A binder for this site on a DUF559 domain-containing protein from Pseudomonadota has two kinds of chemistry to satisfy. The largely helical surface mixes oily leucine, valine and phenylalanine side chains with arginines and acidic residues. Covering oily groups usually pays, while taking water away from a charge is costly unless a polar partner replaces it.

The target sequence: MRATPAKLRFARSLRRESTDAERLLWFHLRDRRLGVKFRRQHPIGPYIVDFLSIEAALVIELDGCQHQPHRDADRTRFLERRGHRVLRFWNHDLLVRTETVLEQILATIALTPTPLPEGEGLKPYPKLR

The starting design, a 63-residue minibinder: SEPREHYERALEILRAIAAQYRRLLASPRATEEMKREFGEILKNFAPHYPEALALLEEALRSQ

This is the structural model for those sequences.
């Protein structure tokens, strides 16, 4: 294995960020640390979601910066039809602004069905347009 | 410009994680097991960014 081009090193770094982000979020979610049980890599229909709380009916997904949001609509619609709320975070936002992400997760766990206002400390995940 | 942006991105992440760890170490609610678990997460981050590792180690020592 020889030295890789800078683009290959960057791509490997992004995959590492995804792994690091998943580990960090799991540290905070495991053992009911946010008050509800979460599971990792859980199947729902044809999809495998990053994190699921059955009791909170909440799916959490972590996405890298090269994620293609147009593919999310069918997945999100399916999960929502099955009664789940879906939160998505960029891996980088989780790694850099962890407490803000956790505050949003906690608020969603505690919320009635009304969504949280945008712009409260995180770069908004793109809305459907 | 991508290599520089990648380096700055990594430093931002490591600074944030180090700050999170320092708050955990200071928390009266954090168990020793939680502190050890987070320390292992930190070790998994650090080998990728040697310069950022040095900054992190300095920040932990100044604790």
């Amino acid at each position: 294995m020889r030295a890789t081009p800078a683009k290959l090193r960057f791509a490997r770094s992004l995959r590492r960020e995804s792994t690091d982000a998943e580990r960090l979020l799991w540290f905070h979610l495991r053992d009911r640390r946010l008050g509800v049980k979460f599971r990792r890599q859980h199947p729902i229909g044809p999809y495998i979601v990053d994190f699921l709380s059955i009791e909170a009916a909440l799916v959490i997904e972590l996405d890298g910066c090269q994620h293609q949001p147009h593919r999310d609509a069918d997945r999100t619609r399916f999960l929502e039809r099955r009664g789940h709320r879906v939160l998505r975070f960029w891996n980088h936002d989780l790694l850099v602004r962890t407490e803000t992400v956790l505050e949003q997760i906690l608020a969603t766990i505690a919320l009635t069905p009304t969504p949280l206002p945008e712009g409260e400390g995180l770069k908004p995940y793109p809305k459907l347009r | 410009s991508e290599p520089r942006e990648h380096y700055e991105r990594a430093l931002e992440i490591l600074r944030a994680i180090a700050a999170q760890y320092r708050r955990l170490l200071a928390s009266p609610r954090a168990t020793e097991e939680m502190k050890r678990e987070f320390g292992e997460i930190l070790k998994n981050f650090a080998p990728h960014y040697p310069e950022a590792l040095a900054l992190l180690e300095e920040a932990l020592r100044s604790q």

Each mutant was built on the running best and compared with it. All structures and effects came from computed predictions, and none was measured.

## Mutant 1: L55I

The binder with L55I was predicted to roughly match the running best, so the starting design stayed. The binder's Leu55, in helix 3, had no consistent contact with the target, and its isomer isoleucine only grazed target Arg9. Elsewhere, binder Glu51 gained a salt bridge to that arginine while binder Ile17 lost contact with target Leu24, with no evident net benefit.

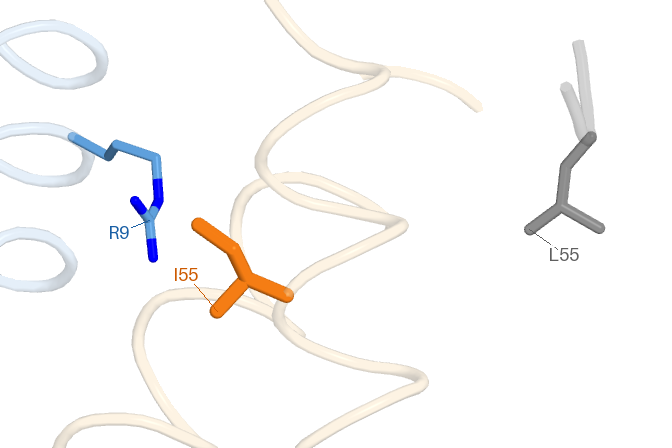
L55I near target Arg9, with the old binder overlaid on the new pose, the old side chain in gray, the new one in orange and target residues in blue. The close-ups each come from a single predicted structure, whose polar contacts are dashed; the text goes by what most predictions agree on, which may be fewer bonds.

## Mutant 2: E37L

The thing to know about E37L is that it greatly weakened the predicted interaction. In helix 2, the binder's Glu37 had rested against target Phe27 and formed a salt bridge with target Arg33. Leucine offers a greasy surface but cannot pair with a charge, which may explain the loss. The mutant could not be placed reliably on the target and was dropped.

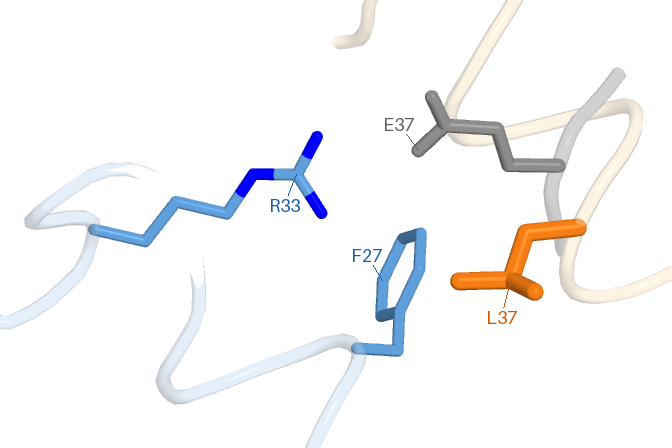
E37L overlaid on the earlier design's pose, with target Phe27 and Arg33.

## Mutant 3: A16N and N44S

Against the target, the variant with A16N and N44S performed better in the predictions and became the running best. In helix 1, binder Ala16 had simply touched target Val96. Asparagine kept that contact and added hydrogen bonds to the target's Thr98 and Leu95 backbone. In helix 2, binder Asn44 had only brushed target Asp20 and Arg23, whereas serine hydrogen-bonded to that arginine.

The pose also shifted, bringing binder Leu24 onto target Phe27 and taking binder Phe45 off target Leu95. The new hydrogen bonds plausibly helped, but neither mutation was tested alone.

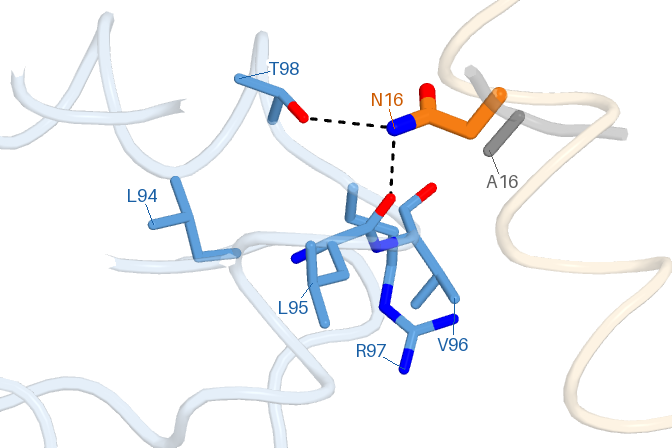
A16N beside the target stretch from Leu94 to Thr98.

## Mutant 4: L55I

What L55I produced on this new background was essentially unaltered predicted binding, and it was not kept. Neither side chain at binder position 55 held a steady contact. Elsewhere, binder Phe45 regained target Leu95, but binder Leu24 and Met34 left target Phe27, and binder Glu37 came near the like-charged target Asp31. These changes may have offset one another.

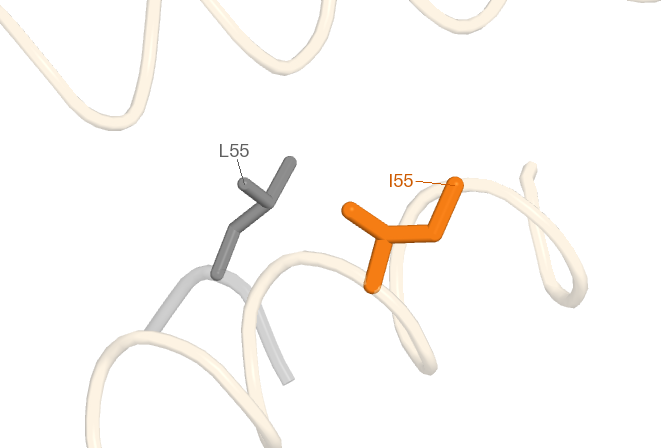
L55I with the old binder overlaid on the new pose and no target residue close enough to draw.

## Mutant 5: H48D

Predicted binding by the H48D variant surpassed that of the running best, and the mutation was carried forward. The binder's His48, in helix 2, had leaned on target Arg16. Aspartate made no persistent contact in this model, although binder Phe45 returned to target Leu95. A negative charge near an arginine could be favorable even without touching it, but the contacts alone did not settle the reason.

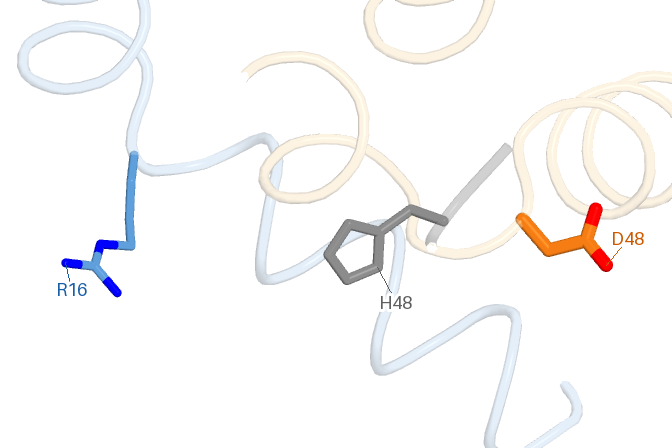
H48D with target Arg16.

## Mutant 6: R9S and M34D

Engineered into the running best, R9S and M34D loosened predicted binding and were discarded. The binder's Arg9, in helix 1, had formed a salt bridge with target Glu17 and lain against target His92. Serine barely reached the histidine.

In helix 2, binder Met34 had touched target Phe27 and Arg33. Aspartate kept the ring contact and paired with target Arg30 and Arg33, but binder Glu37 lost its own bridge to the latter. The new charge pairs, and a hydrogen bond from binder Ser44 to target Asp20, apparently did not cover the losses.

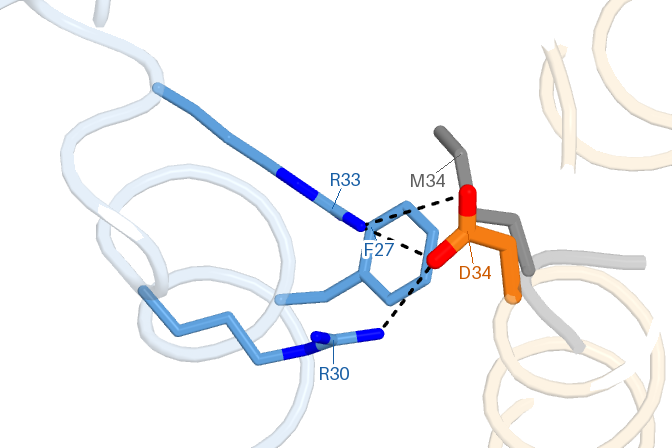
M34D with target Phe27, Arg30 and Arg33.

## Mutant 7: R9N and N16F

The binder with R9N and N16F was predicted to underperform the running best by a wide margin and was set aside. No trustworthy pose emerged, so only the old contacts offered clues. Asparagine cannot reproduce binder Arg9's salt bridge to target Glu17, and a bulky phenylalanine cannot make binder Asn16's hydrogen bonds to target Leu95 and Thr98. Either loss could have been responsible.

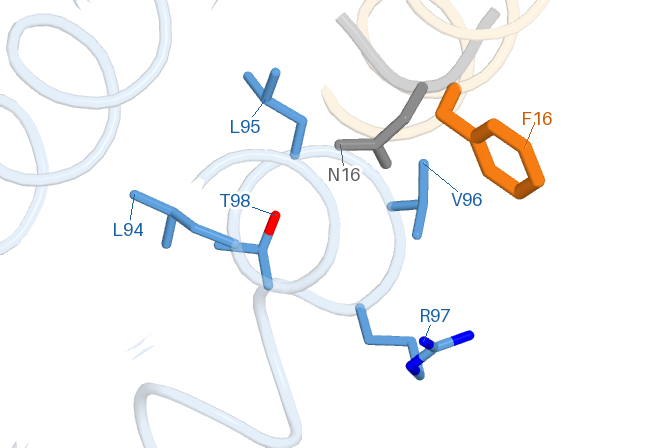
N16F beside target residues Leu94 through Thr98.

## Mutant 8: Q20T

The thing to know about Q20T is that it weakened the modelled interaction, so it was not adopted. In helix 1, binder Gln20 had hydrogen-bonded to target His28 and Thr98 and nestled against the latter. Threonine is also polar but shorter, and it only skimmed both. Lost reach was the likely problem, despite a new salt bridge between binder Arg23 and target Glu99.

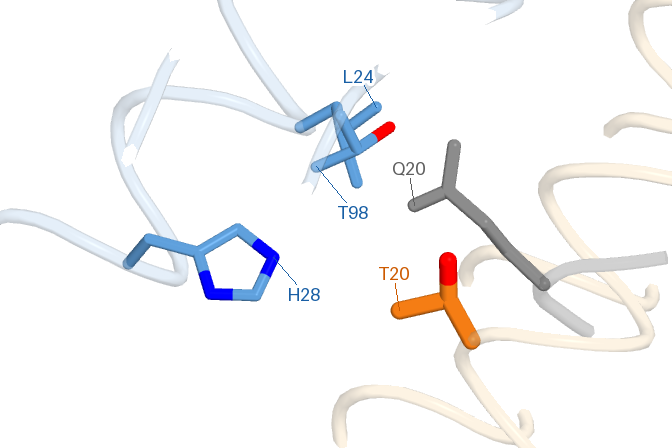
Q20T with target Leu24, His28 and Thr98.

## Mutant 9: E12Q and L55Q

Against the target, the variant with E12Q and L55Q was computed to perform about on par with the running best, which stayed in place. Glutamine lay against target Val96 just as binder Glu12 had in helix 1, suggesting that this contact did not need a charge. In helix 3, binder Gln55 made only glancing contact with target Ala6.

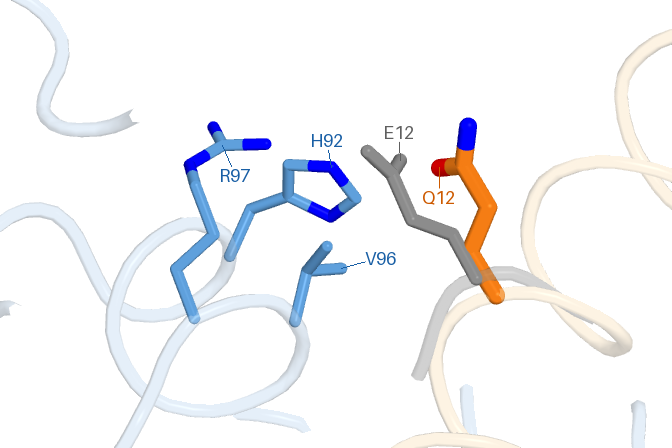
E12Q with target His92, Val96 and Arg97.

## Mutant 10: Q20I and A54E

What Q20I and A54E produced was tighter predicted binding, and both joined the running best. Isoleucine gave up binder Gln20's hydrogen bonds but stayed snug against target Thr98. Threonine had lost that fit too, so close packing may matter more here than polarity.

Binder position 54, in helix 3, had no steady contact as either alanine or glutamate. Meanwhile, the binder's loop residue Tyr49 gained a hydrogen bond to target Ser13, and binder Phe45 left target Leu95. The gain could not be assigned to either mutation alone.

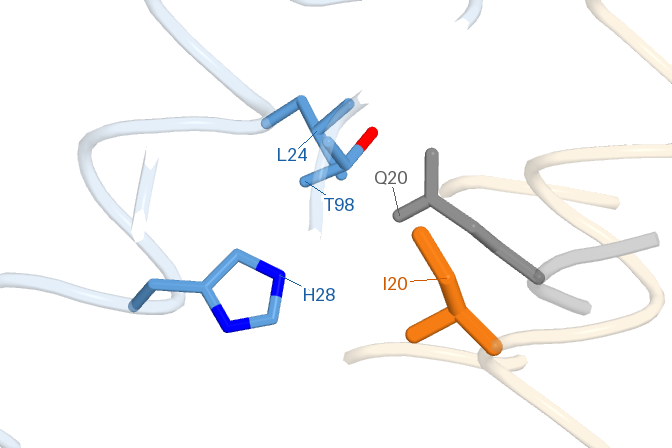
Q20I with target Leu24, His28 and Thr98.

## Mutant 11: I13G and D48F

Predicted binding by the variant with I13G and D48F trailed far behind that of the running best, and neither mutation was kept. In helix 1, binder Ile13 had fitted against target Glu17, His92, Leu95 and Val96, and binder Asp48 by now formed a salt bridge with target Arg16. Glycine removes the side chain and tends to destabilize helices, while phenylalanine removes the charge. Both were plausible causes, but there was no dependable pose to inspect.

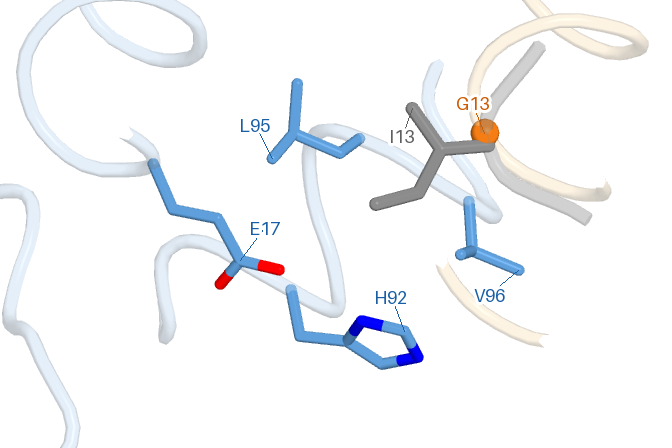
I13G overlaid on the earlier design's pose, with target Glu17, His92, Leu95 and Val96.

## Mutant 12: D48F and L55I

Engineered into the running best, D48F and L55I sharply loosened predicted binding and were dropped. The binder's placement became uncertain. Its Leu55 had held no steady contact, and L55I had been neutral in earlier designs, so suspicion fell mainly on replacing binder Asp48, the partner of target Arg16, with an uncharged ring.

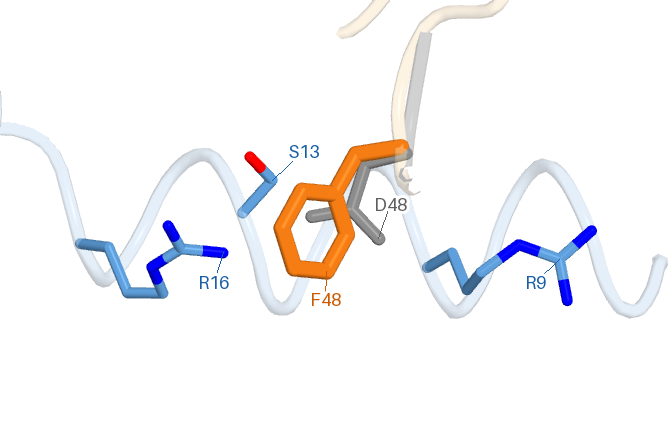
D48F overlaid on the earlier design's pose, with target Arg9, Ser13 and Arg16.

## Mutant 13: H6K and L55I

The binder with H6K and L55I was predicted to fall far short of the running best and went no further. In helix 1, binder His6 had grazed target Phe10. Lysine hydrogen-bonded to the backbone of target Arg9, while binder Ile55 found no steady partner.

Elsewhere, binder Leu24 lost target Phe27, binder Asp48 lost target Arg16, and binder Tyr49 lost target Ser13. An added positive charge near the target's arginines may have unsettled the interface, though H6K was never tested alone.

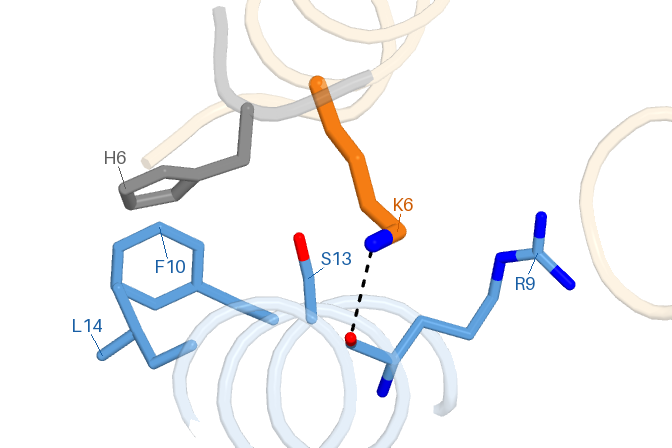
H6K with target Arg9, Phe10, Ser13 and Leu14.

## Mutant 14: H6K and D48F

The thing to know about H6K with D48F is that the pair greatly weakened the predicted interaction, leaving the running best unchanged. No reliable complex emerged. Together the mutations added a positive charge and removed a negative one near target Arg9 and Arg16, probably a poor match for that basic stretch.

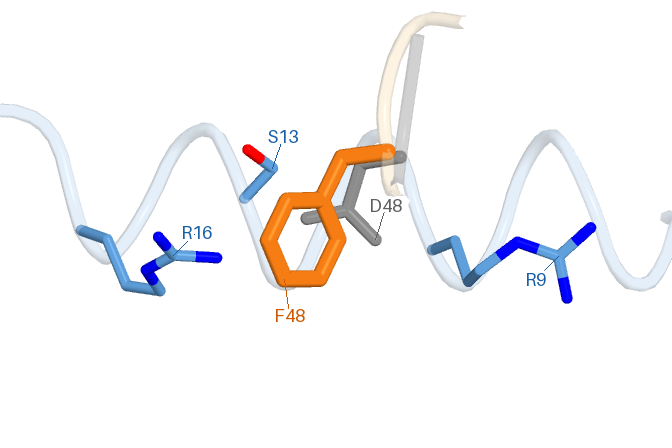
D48F in this double mutant, overlaid on the earlier design's pose beside target Arg9, Ser13 and Arg16.

## Mutant 15: M34E and P47K

Against the target, the variant with M34E and P47K performed worse in the predictions and was not retained. Glutamate preserved binder Met34's contacts with target Phe27 and Arg33 and added a salt bridge to the arginine. Binder position 47, also in helix 2, had no lasting contact before or after. Binder Arg9 and Asp48 even gained packing against target Glu17 and Arg16, respectively, so the contacts did not explain the decline.

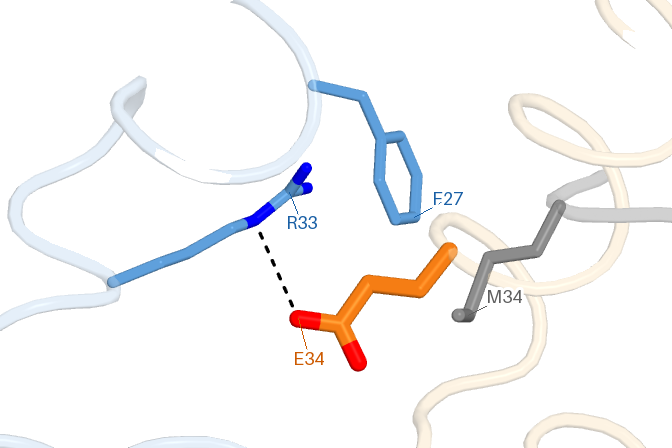
M34E with target Phe27 and Arg33.

## Mutant 16: E12I

What E12I produced was much weaker predicted binding, and it was discarded. Binder Glu12 had touched target Val96, seemingly a good neighbor for isoleucine, yet the mutant had no convincing pose. Since glutamine had been tolerated, this position may prefer a flexible, polar-tipped side chain to an oily one that branches near the backbone.

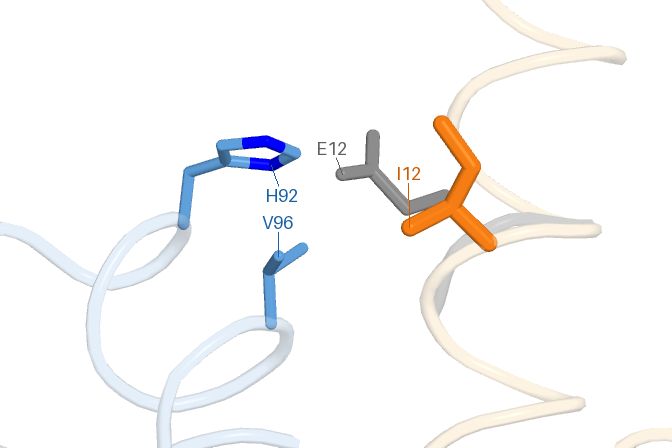
E12I overlaid on the earlier design's pose, with target His92 and Val96.

## Mutant 17: M34E and L55I

Predicted binding by the variant with M34E and L55I trailed that of the running best by a large margin, so neither was adopted. Binder Glu34 again kept methionine's contacts with target Phe27 and Arg33 and paired with the arginine, while binder Ile55 made no steady contact. Nothing in those contacts accounted for so large a drop.

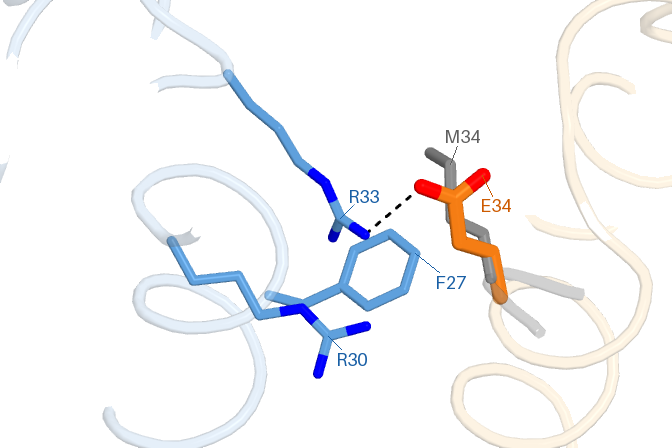
M34E with target Phe27, Arg30 and Arg33.

## What this target wants

The overall best design was mutant 10, carrying A16N, Q20I, N44S, H48D and A54E. It was predicted to bind far better than the start, with a confidently modelled interface.

The final sequence: SEPREHYERALEILRNIAAIYRRLLASPRATEEMKREFGEILKSFAPDYPEALELLEEALRSQ

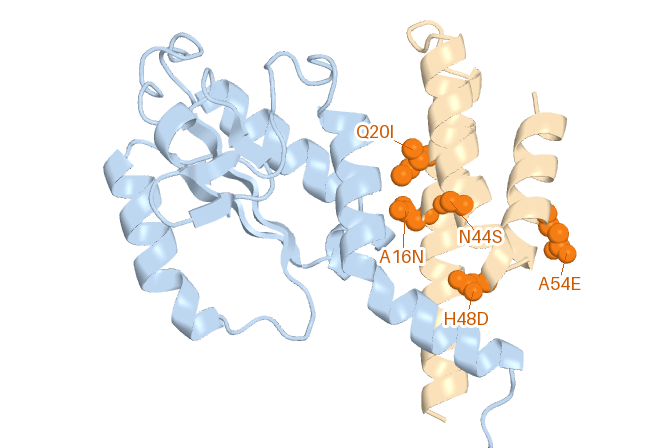
The whole final complex, with the target in pale blue, the binder in pale orange and the side chains that differ from the start as orange spheres.

On binder helix 1, the predictions favored close packing supported by well-placed polar groups. That meant an arginine at position 9 to reach target Glu17 and His92, glutamate or glutamine at 12 against target Val96, and a substantial hydrophobic side chain at 13 against target Leu95 and Val96. The best design also used asparagine at 16 to hydrogen-bond with the target's Leu95 backbone and Thr98, and isoleucine at 20 to press on that threonine.

Around target Phe27, the favored design gathered the binder's oily Leu24, Met34, Phe38 and Ile41. Helix 2 also answered the target's arginines with acidic or polar groups: binder Glu37 for target Arg33, binder Ser44 for target Arg23, and binder Asp48 for target Arg16. Binder Phe45 rested on target Asp20, and binder Tyr49 hydrogen-bonded to target Ser13.

The clearest things to avoid, according to the predictions, were leucine at binder position 37, isoleucine at 12 and threonine at 20, each tested alone. Paired mutations cast less direct doubt on lysine at 6, short neutral residues at 9, glycine at 13, and phenylalanine at 16 or 48. Every mutant with an acid at 34 was also predicted to bind more weakly despite forming a salt bridge there, so the predictions favored keeping methionine beside the target's aromatic ring.